The target is an XRE family transcriptional regulator from *Paenibacillus*, shown here as a sequence that may be only one domain of the protein. Regulators of this family typically bind DNA through a helix-turn-helix fold.

Target sequence: MLPVYAKRLKEARLKAKLTQVEVRQNSGINNKTLSGYENGVSEPDYETLKVLCDLYGVTTDWVLGNTNNPHSELTKAERDLAGKVILGDDSFVDVPIEFEGRMLTNEEKIKLQELAKLILRKDS

The site is built mainly from target helices, around E78 to I86 and E107 to I119, with loops around H71 to T75, F99 to L104 and L120 to D123. Greasy residues such as L81, L112, L115 and I119 lie among charged ones: E78, E108 and E114 are acidic, while R102, K111 and R121 are basic.

The binder is a 66-residue minibinder with three helices. Helix 1 runs along target residues K111 to L118, helix 2 crosses the middle of the site, and helix 3 reaches I119.

Starting binder: SAAAREVRRGKGLIDELIEMAENGAPHLIPLLTALLPKAQRNFKSPASLEIQRYLQRRIEEYDAKQ

Here is the predicted structure of the unmutated complex.
């Protein structure tokens, strides 16, 4: 039986598509140490937990089991949407996008994309 | 000027999006907030900076009402 933090750390790493070696390369955390966390052998300290959560794009509250939402202010959906808006891709308006149980309307998508173009790229 | 038109367009879009958020679409606020870090990394034009400051101010005003 794994503690919730161990299960969720491994889940978050795999969803981020990172190997334990890549975590070491990006964070300095030894892969044997990380394996210990993911198997419930040891507990990360506060700073280590924060580093891992920042790297994986999840919150410490979610890893510790305090919520079922793995994101707080900048969810994966919000980051993915911001990336699509910045690219200015024509497909953005056509993609059905759900956020917090609500679908973005085409009007919302168009206005967000137009605003991003003014802020992030010159409009010719 | 083109810069002045750009600023007016940006502020108008922000006003419309904030109004939508106030009228039943509060999910727009986190999305607008997510744009600010990328915008700050990206730009140096006076028009873009003025639009960014306006967006930041409107988000802060919205959050203060909540």
């Amino acid at each position: 039986m794994l503690p919730v933090y161990a299960k969720r750390l491994k889940e978050a790493r795999l969803k981020a598509k990172l190997t334990q070696v890549e975590v070491r390369q990006n964070s300095g955390i030894n892969n044997k140490t990380l394996s210990g966390y993911e198997n419930g052998v040891s507990e990360p300290d506060y700073e280590t937990l924060k580093v891992l959560c920042d790297l994986y794009g999840v919150t410490t509250d979610w890893v510790l089991g305090n919520t079922n939402n793995p994101h707080s202010e900048l969810t994966k959906a919000e980051r993915d949407l911001a990336g699509k808006v910045i690219l200015g891709d024509d497909s953005f308006v056509d993609v059905p996008i759900e956020f917090e149980g609500r679908m973005l309307t085409n009007e919302e998508k168009i206005k967000l994309q137009e605003l991003a173009k003014l802020i992030l790229r010159k409009d010719s | 000027s083109a810069a002045a038109r750009e600023v007016r367009r940006g502020k108008g879009l922000i006003d419309e999006l904030i109004e939508m958020a106030e009228n039943g679409a509060p999910h727009l606020i986190p999305l607008l907030t997510a744009l600010l870090p990328k915008a700050q990394r990206n730009f140096k034009s006076p028009a873009s900076l003025e639009i960014q400051r306006y967006l930041q101010r409107r988000i802060e005003e919205y959050d203060a009402k909540q």

Structures and outcomes alike come from a prediction model, not from measurement, and real binding may differ.

## Mutant 1: P37R + K38I

Both substitutions sit in helix 2 of the binder. Together they are predicted to be helpful, and the mutant becomes the running best. K38 lies against the target's I86; I38 lies against A82 instead. R37, like P37, has no steady contact. Nearby, the binder's L35 gains I119 and L120. A greasy side chain probably suits this patch better than a charged lysine, but the pair was tested together, so neither substitution earns the credit alone.

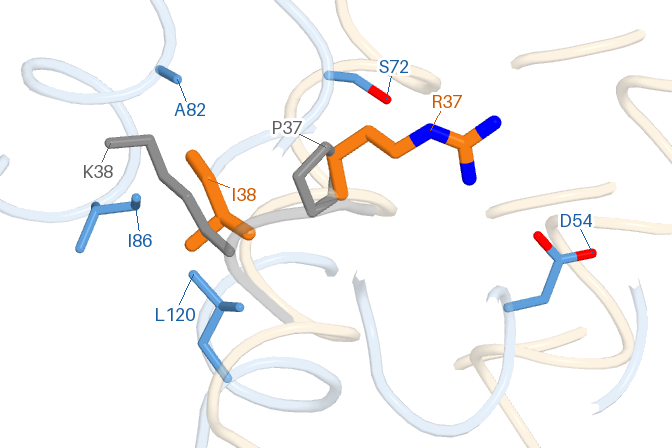
P37R and K38I near the target's D54, S72, A82, I86 and L120, with the old side chains in gray, the new ones in orange and the target's residues in blue. These views use one predicted model apiece and draw its polar contacts as dashes; the text follows the consensus of the predictions, so the two can differ.

## Mutant 2: P46Q

This substitution falls at the start of helix 3. By the model, the mutant is about as likely to bind as the running best, which stays as it was. P46 has no steady target contact, and Q46 only grazes L18, E22 and Q25. Contacts elsewhere are both gained and lost. A polar side chain at the edge of the interface probably has little to grip.

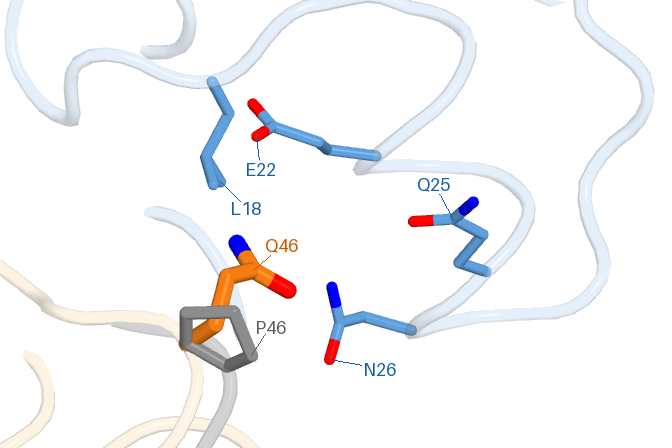
P46Q near the target's L18, E22, Q25 and N26.

## Mutant 3: L28Y + N42H + P46Q + L55I

L28 and N42 are in helix 2, P46 and L55 in helix 3. With all four substitutions, the mutant is expected to be a stronger binder and becomes the running best. Y28 touches the target's E108, as L28 did; its polar hydroxyl may suit that acidic neighbor better. H42 has no steady contact, while Q46 and I55 make only slight ones, with K17 and I119. R37 now hydrogen-bonds to S72. The four changes cannot be separated here.

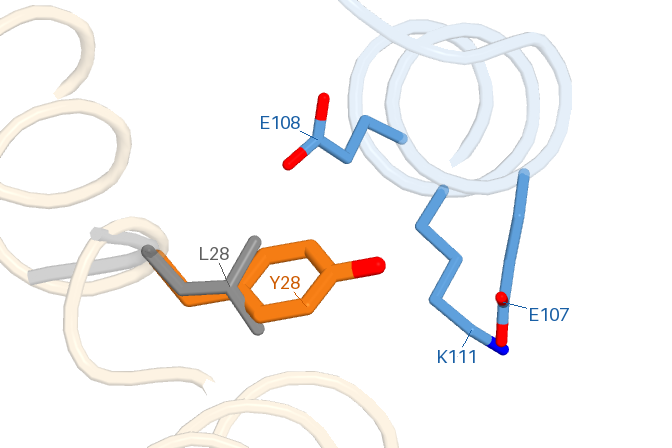
L28Y near the target's E107, E108 and K111.

## Mutant 4: G10A + A39R

G10 is in helix 1 and A39 in helix 2. This mutant is much less likely to bind, by the model, so the running best stands. A10 gains a firmer contact with the target's L118. R39 still touches I119, as A39 did, but it is a large, charged side chain beside a greasy residue, a plausible source of trouble. R37 also loses its hydrogen bond to S72. The pairing leaves the blame unassigned.

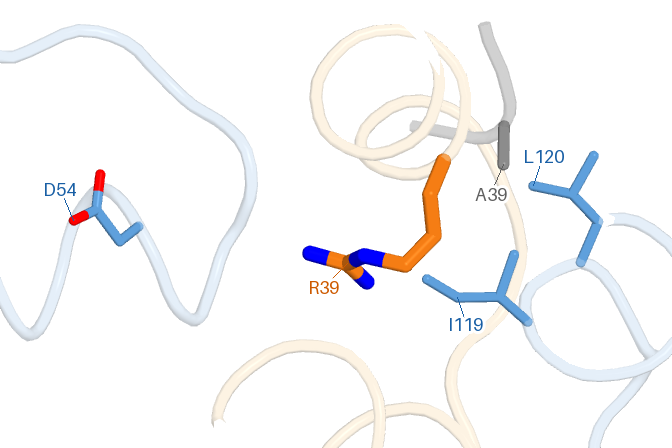
A39R near the target's D54, I119 and L120.

## Mutant 5: R9E + Y28L + I38K + F43A

These substitutions span helix 1 (R9), helix 2 (Y28, I38) and the loop before helix 3 (F43). Together they are predicted to destabilize the complex strongly, and none is carried forward. R9 pairs with the target's E114; E9 loses that salt bridge, as expected when acid faces acid. L28 keeps E108, K38 keeps only L120 of its three contacts, and A43 loses I86, L120, R121 and K122. The whole pose shifts, so the individual costs cannot be told apart.

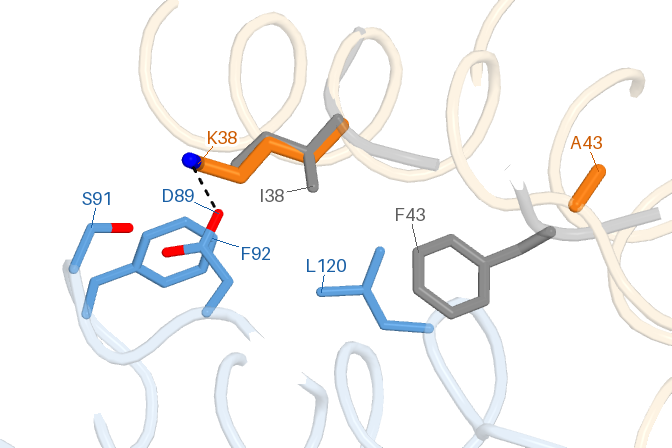
I38K and F43A near the target's D89, S91, F92 and L120.

## Mutant 6: E6R

Position 6 is near the start of helix 1. The substitution is predicted to be harmful, and the running best keeps E6. That glutamate forms a salt bridge with the target's R121 and lies against L118. R6 keeps L118 and adds hydrogen bonds to S124 and to the backbone of L118 and R121, yet these do not make up the difference. The likely reason is charge: a basic side chain has replaced the acidic partner of R121.

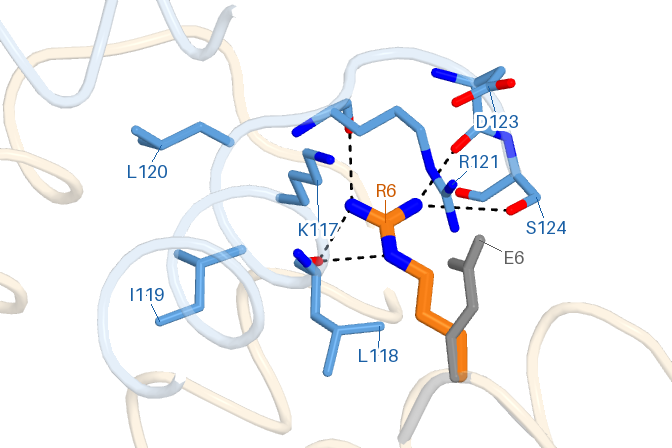
E6R near the target's K117, L118, I119, L120, R121, D123 and S124.

## Mutant 7: H27N

H27 opens helix 2. With asparagine there, the mutant is expected to be a weaker binder, and the running best is unchanged. H27 lies against the target's R102 and hydrogen-bonds to E108; N27 has no steady contact with either. Asparagine is polar too, but shorter, and probably falls short of both partners.

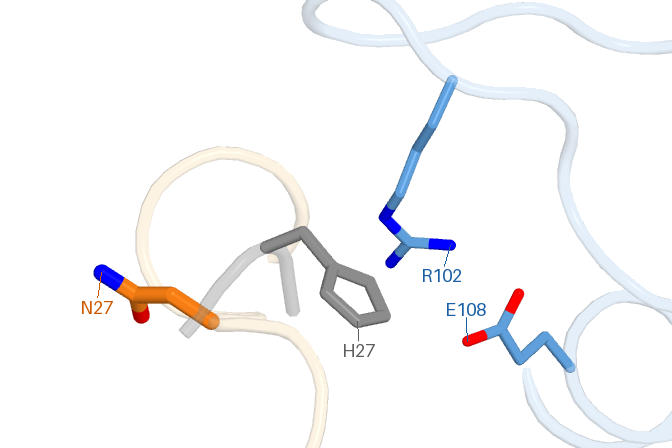
H27N near the target's R102 and E108.

## Mutant 8: R37S

This mutant changes one residue in the middle of helix 2. It is far less likely to bind, by the model, and R37 stays. In the running best, R37 makes a salt bridge with the target's E78 and hydrogen bonds to S72 and to the backbone of E73. The model does not place S37 clearly enough to read its contacts. Serine is short and uncharged, so it cannot replace the salt bridge, which probably explains much of the loss.

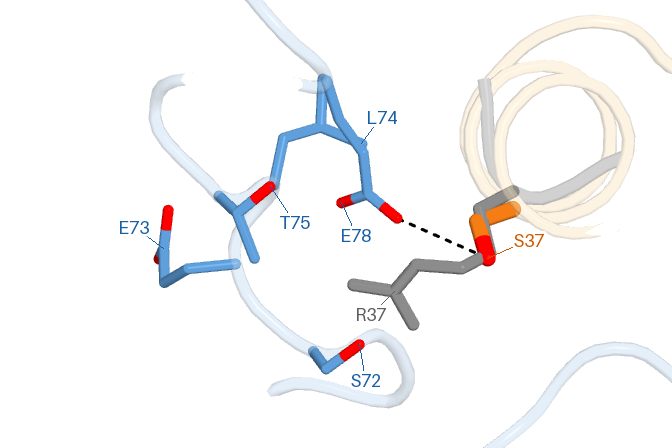
R37S near the target's S72, E73, L74, T75 and E78.

## Mutant 9: F43Y

Position 43 is in the loop between helices 2 and 3. The substitution is predicted to be helpful, and Y43 joins the running best. F43 touches the target's I86, L120, R121 and K122; Y43 gives up I86 and keeps the other three. Tyrosine retains the aromatic ring while adding a polar hydroxyl, which may be more at ease beside two basic residues.

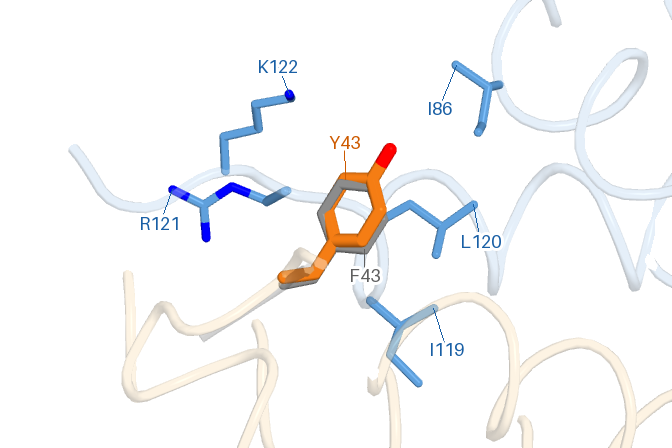
F43Y near the target's I86, I119, L120, R121 and K122.

## Mutant 10: E6F + I14M

Both substitutions are in helix 1. The pair is predicted to destabilize the complex by a wide margin, so the running best stays. F6 still lies against the target's L118 but cannot form the salt bridge that E6 makes with R121. M14 loses the contact I14 has with L115. The missing charge pair is a likely factor, though the two changes were not tested apart.

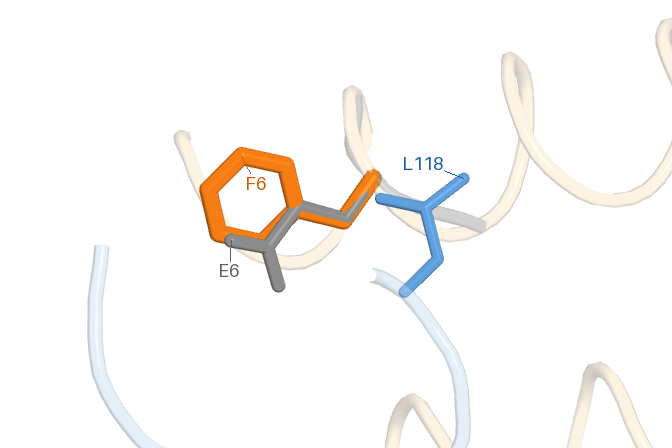
E6F near the target's L118.

## Mutant 11: E16Y + L17W + H27K + R41Y

E16 and L17 are in helix 1, H27 and R41 in helix 2. Combined, the four substitutions are expected to give a weaker binder, and none is kept. Y16 swaps a salt bridge with the target's K111 for a hydrogen bond to E107. W17 adds L112 to its contact with K111, and Y41 keeps the contacts of R41. K27 loses E108 and sits close to R102, where like charges probably repel. The share of each change remains unknown.

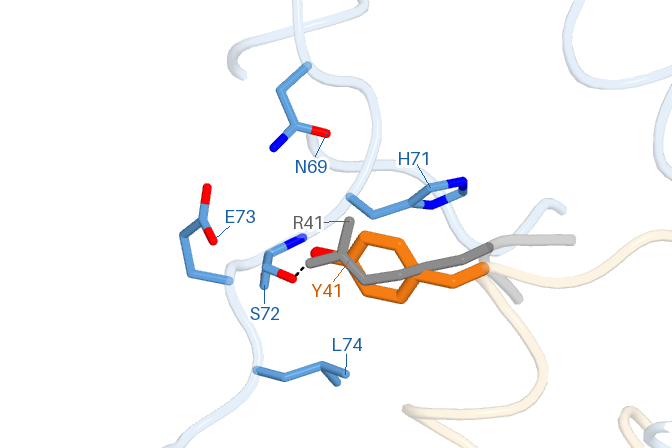
R41Y near the target's N69, H71, S72, E73 and L74.

## Mutant 12: Y28I

Here a single helix 2 residue changes. The mutant is less likely to bind, by the model, and Y28 remains. Both side chains touch the target's E108, so that contact alone does not explain the result. Isoleucine lacks tyrosine's polar hydroxyl, which may matter beside an acid. Away from the substitution, E6 loses its salt bridge with R121.

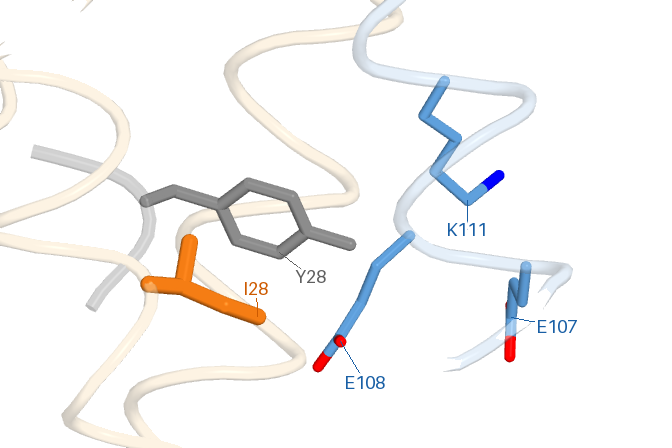
Y28I near the target's E107, E108 and K111.

## Mutant 13: H27Q

Glutamine now takes the place of H27 at the start of helix 2. This is predicted to be harmless, with no real gain, so the running best keeps its histidine. Q27 still touches the target's R102 and hydrogen-bonds to E108. Long enough and polar, glutamine seems to do much the same job. R9 loses its salt bridge with E114.

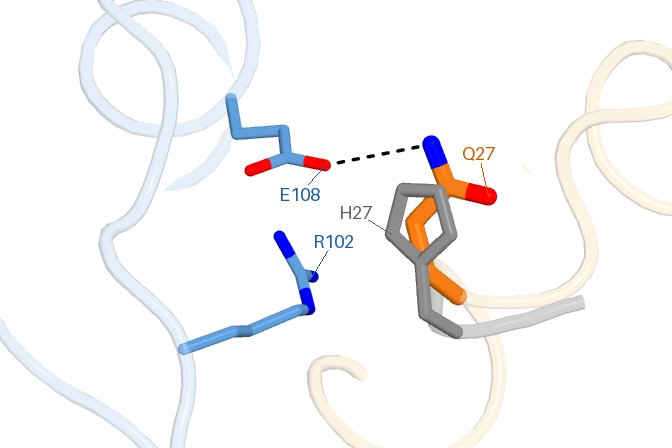
H27Q near the target's R102 and E108.

## Mutant 14: R53Q

R53 is in helix 3. Its replacement is predicted to destabilize the complex, and the running best does not change. The side chain of R53 hydrogen-bonds to the backbone of the target's A16 and lies against L18 and L55. Q53 loses all of this and only grazes N26. Glutamine is shorter and uncharged, so it probably cannot span the same ground.

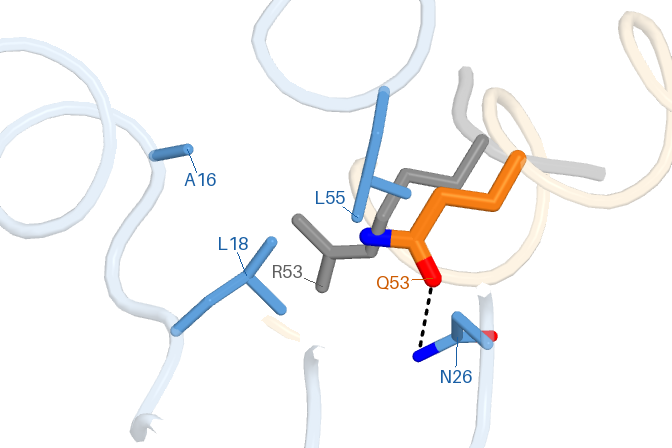
R53Q near the target's A16, L18, N26 and L55.

## Mutant 15: A39Y

This substitution puts a large aromatic residue in helix 2. The mutant is expected to be a much weaker binder, and A39 stays. A39 lies against the target's I119, whereas Y39 is not placed clearly enough for its contacts to be read. Size is the likely problem: alanine is small, and there may be no room for a ring.

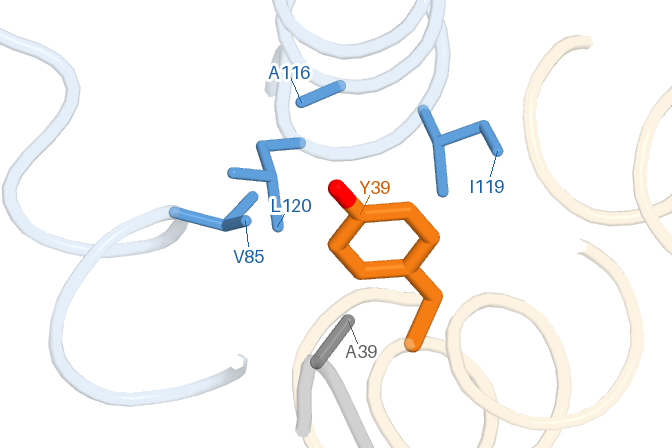
A39Y near the target's V85, A116, I119 and L120.

## Mutant 16: E60N

Position 60 lies toward the end of helix 3. The substitution is predicted to stabilize the complex, and N60 enters the running best. E60 sits close to the target's D54, acid beside acid. N60 hydrogen-bonds to D54 instead. Removing the like charge probably helps, as does the new polar contact.

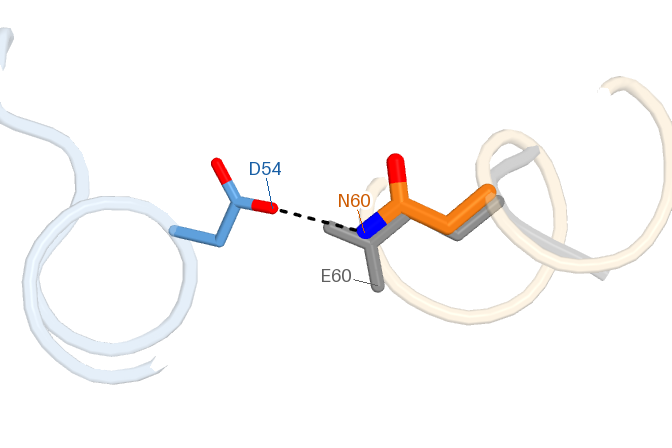
E60N near the target's D54.

## The final design

The last mutant is the best overall, and is predicted to be a far stronger binder than the start. It carries L28Y, P37R, K38I, N42H, F43Y, P46Q, L55I and E60N.

Final binder: SAAAREVRRGKGLIDELIEMAENGAPHYIPLLTALLRIAQRHYKSQASLEIQRYIQRRINEYDAKQ

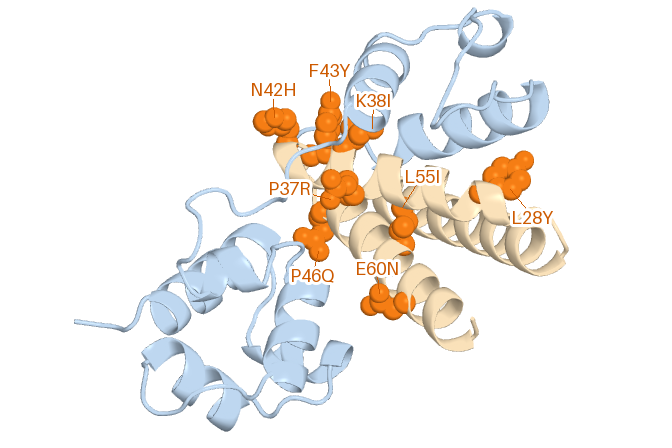
The whole final complex, with the target in pale blue, the binder in pale orange and the side chains that differ from the start as orange spheres.

## What this target wants from a binder

The predictions favor a greasy core edged with well-matched polar and charged residues. In the core, L31 and L35 of helix 2 meet target residues including L104, L112, L115 and I119. A39 beside them should stay small: tyrosine alone is predicted to be very harmful, and arginine fared badly in a pair. I38 appears to suit its greasy patch better than lysine, though it was only tested in combinations.

Around the core, charge and reach matter. R37 is favored for E78 and S72, R53 for the backbone of A16, and an acid at position 6 for R121. Position 27 wants a polar side chain long enough to reach E108, such as histidine or glutamine; asparagine seems too short. Tyrosine is favored over isoleucine at 28 and over phenylalanine at 43. Near D54, neutral N60 is preferred to an acid.

What to avoid, then, is bulk at 39, like charges facing each other, and short replacements for side chains that reach a partner. The separate effects of N42H and L55I remain unknown, and P46Q alone makes little difference.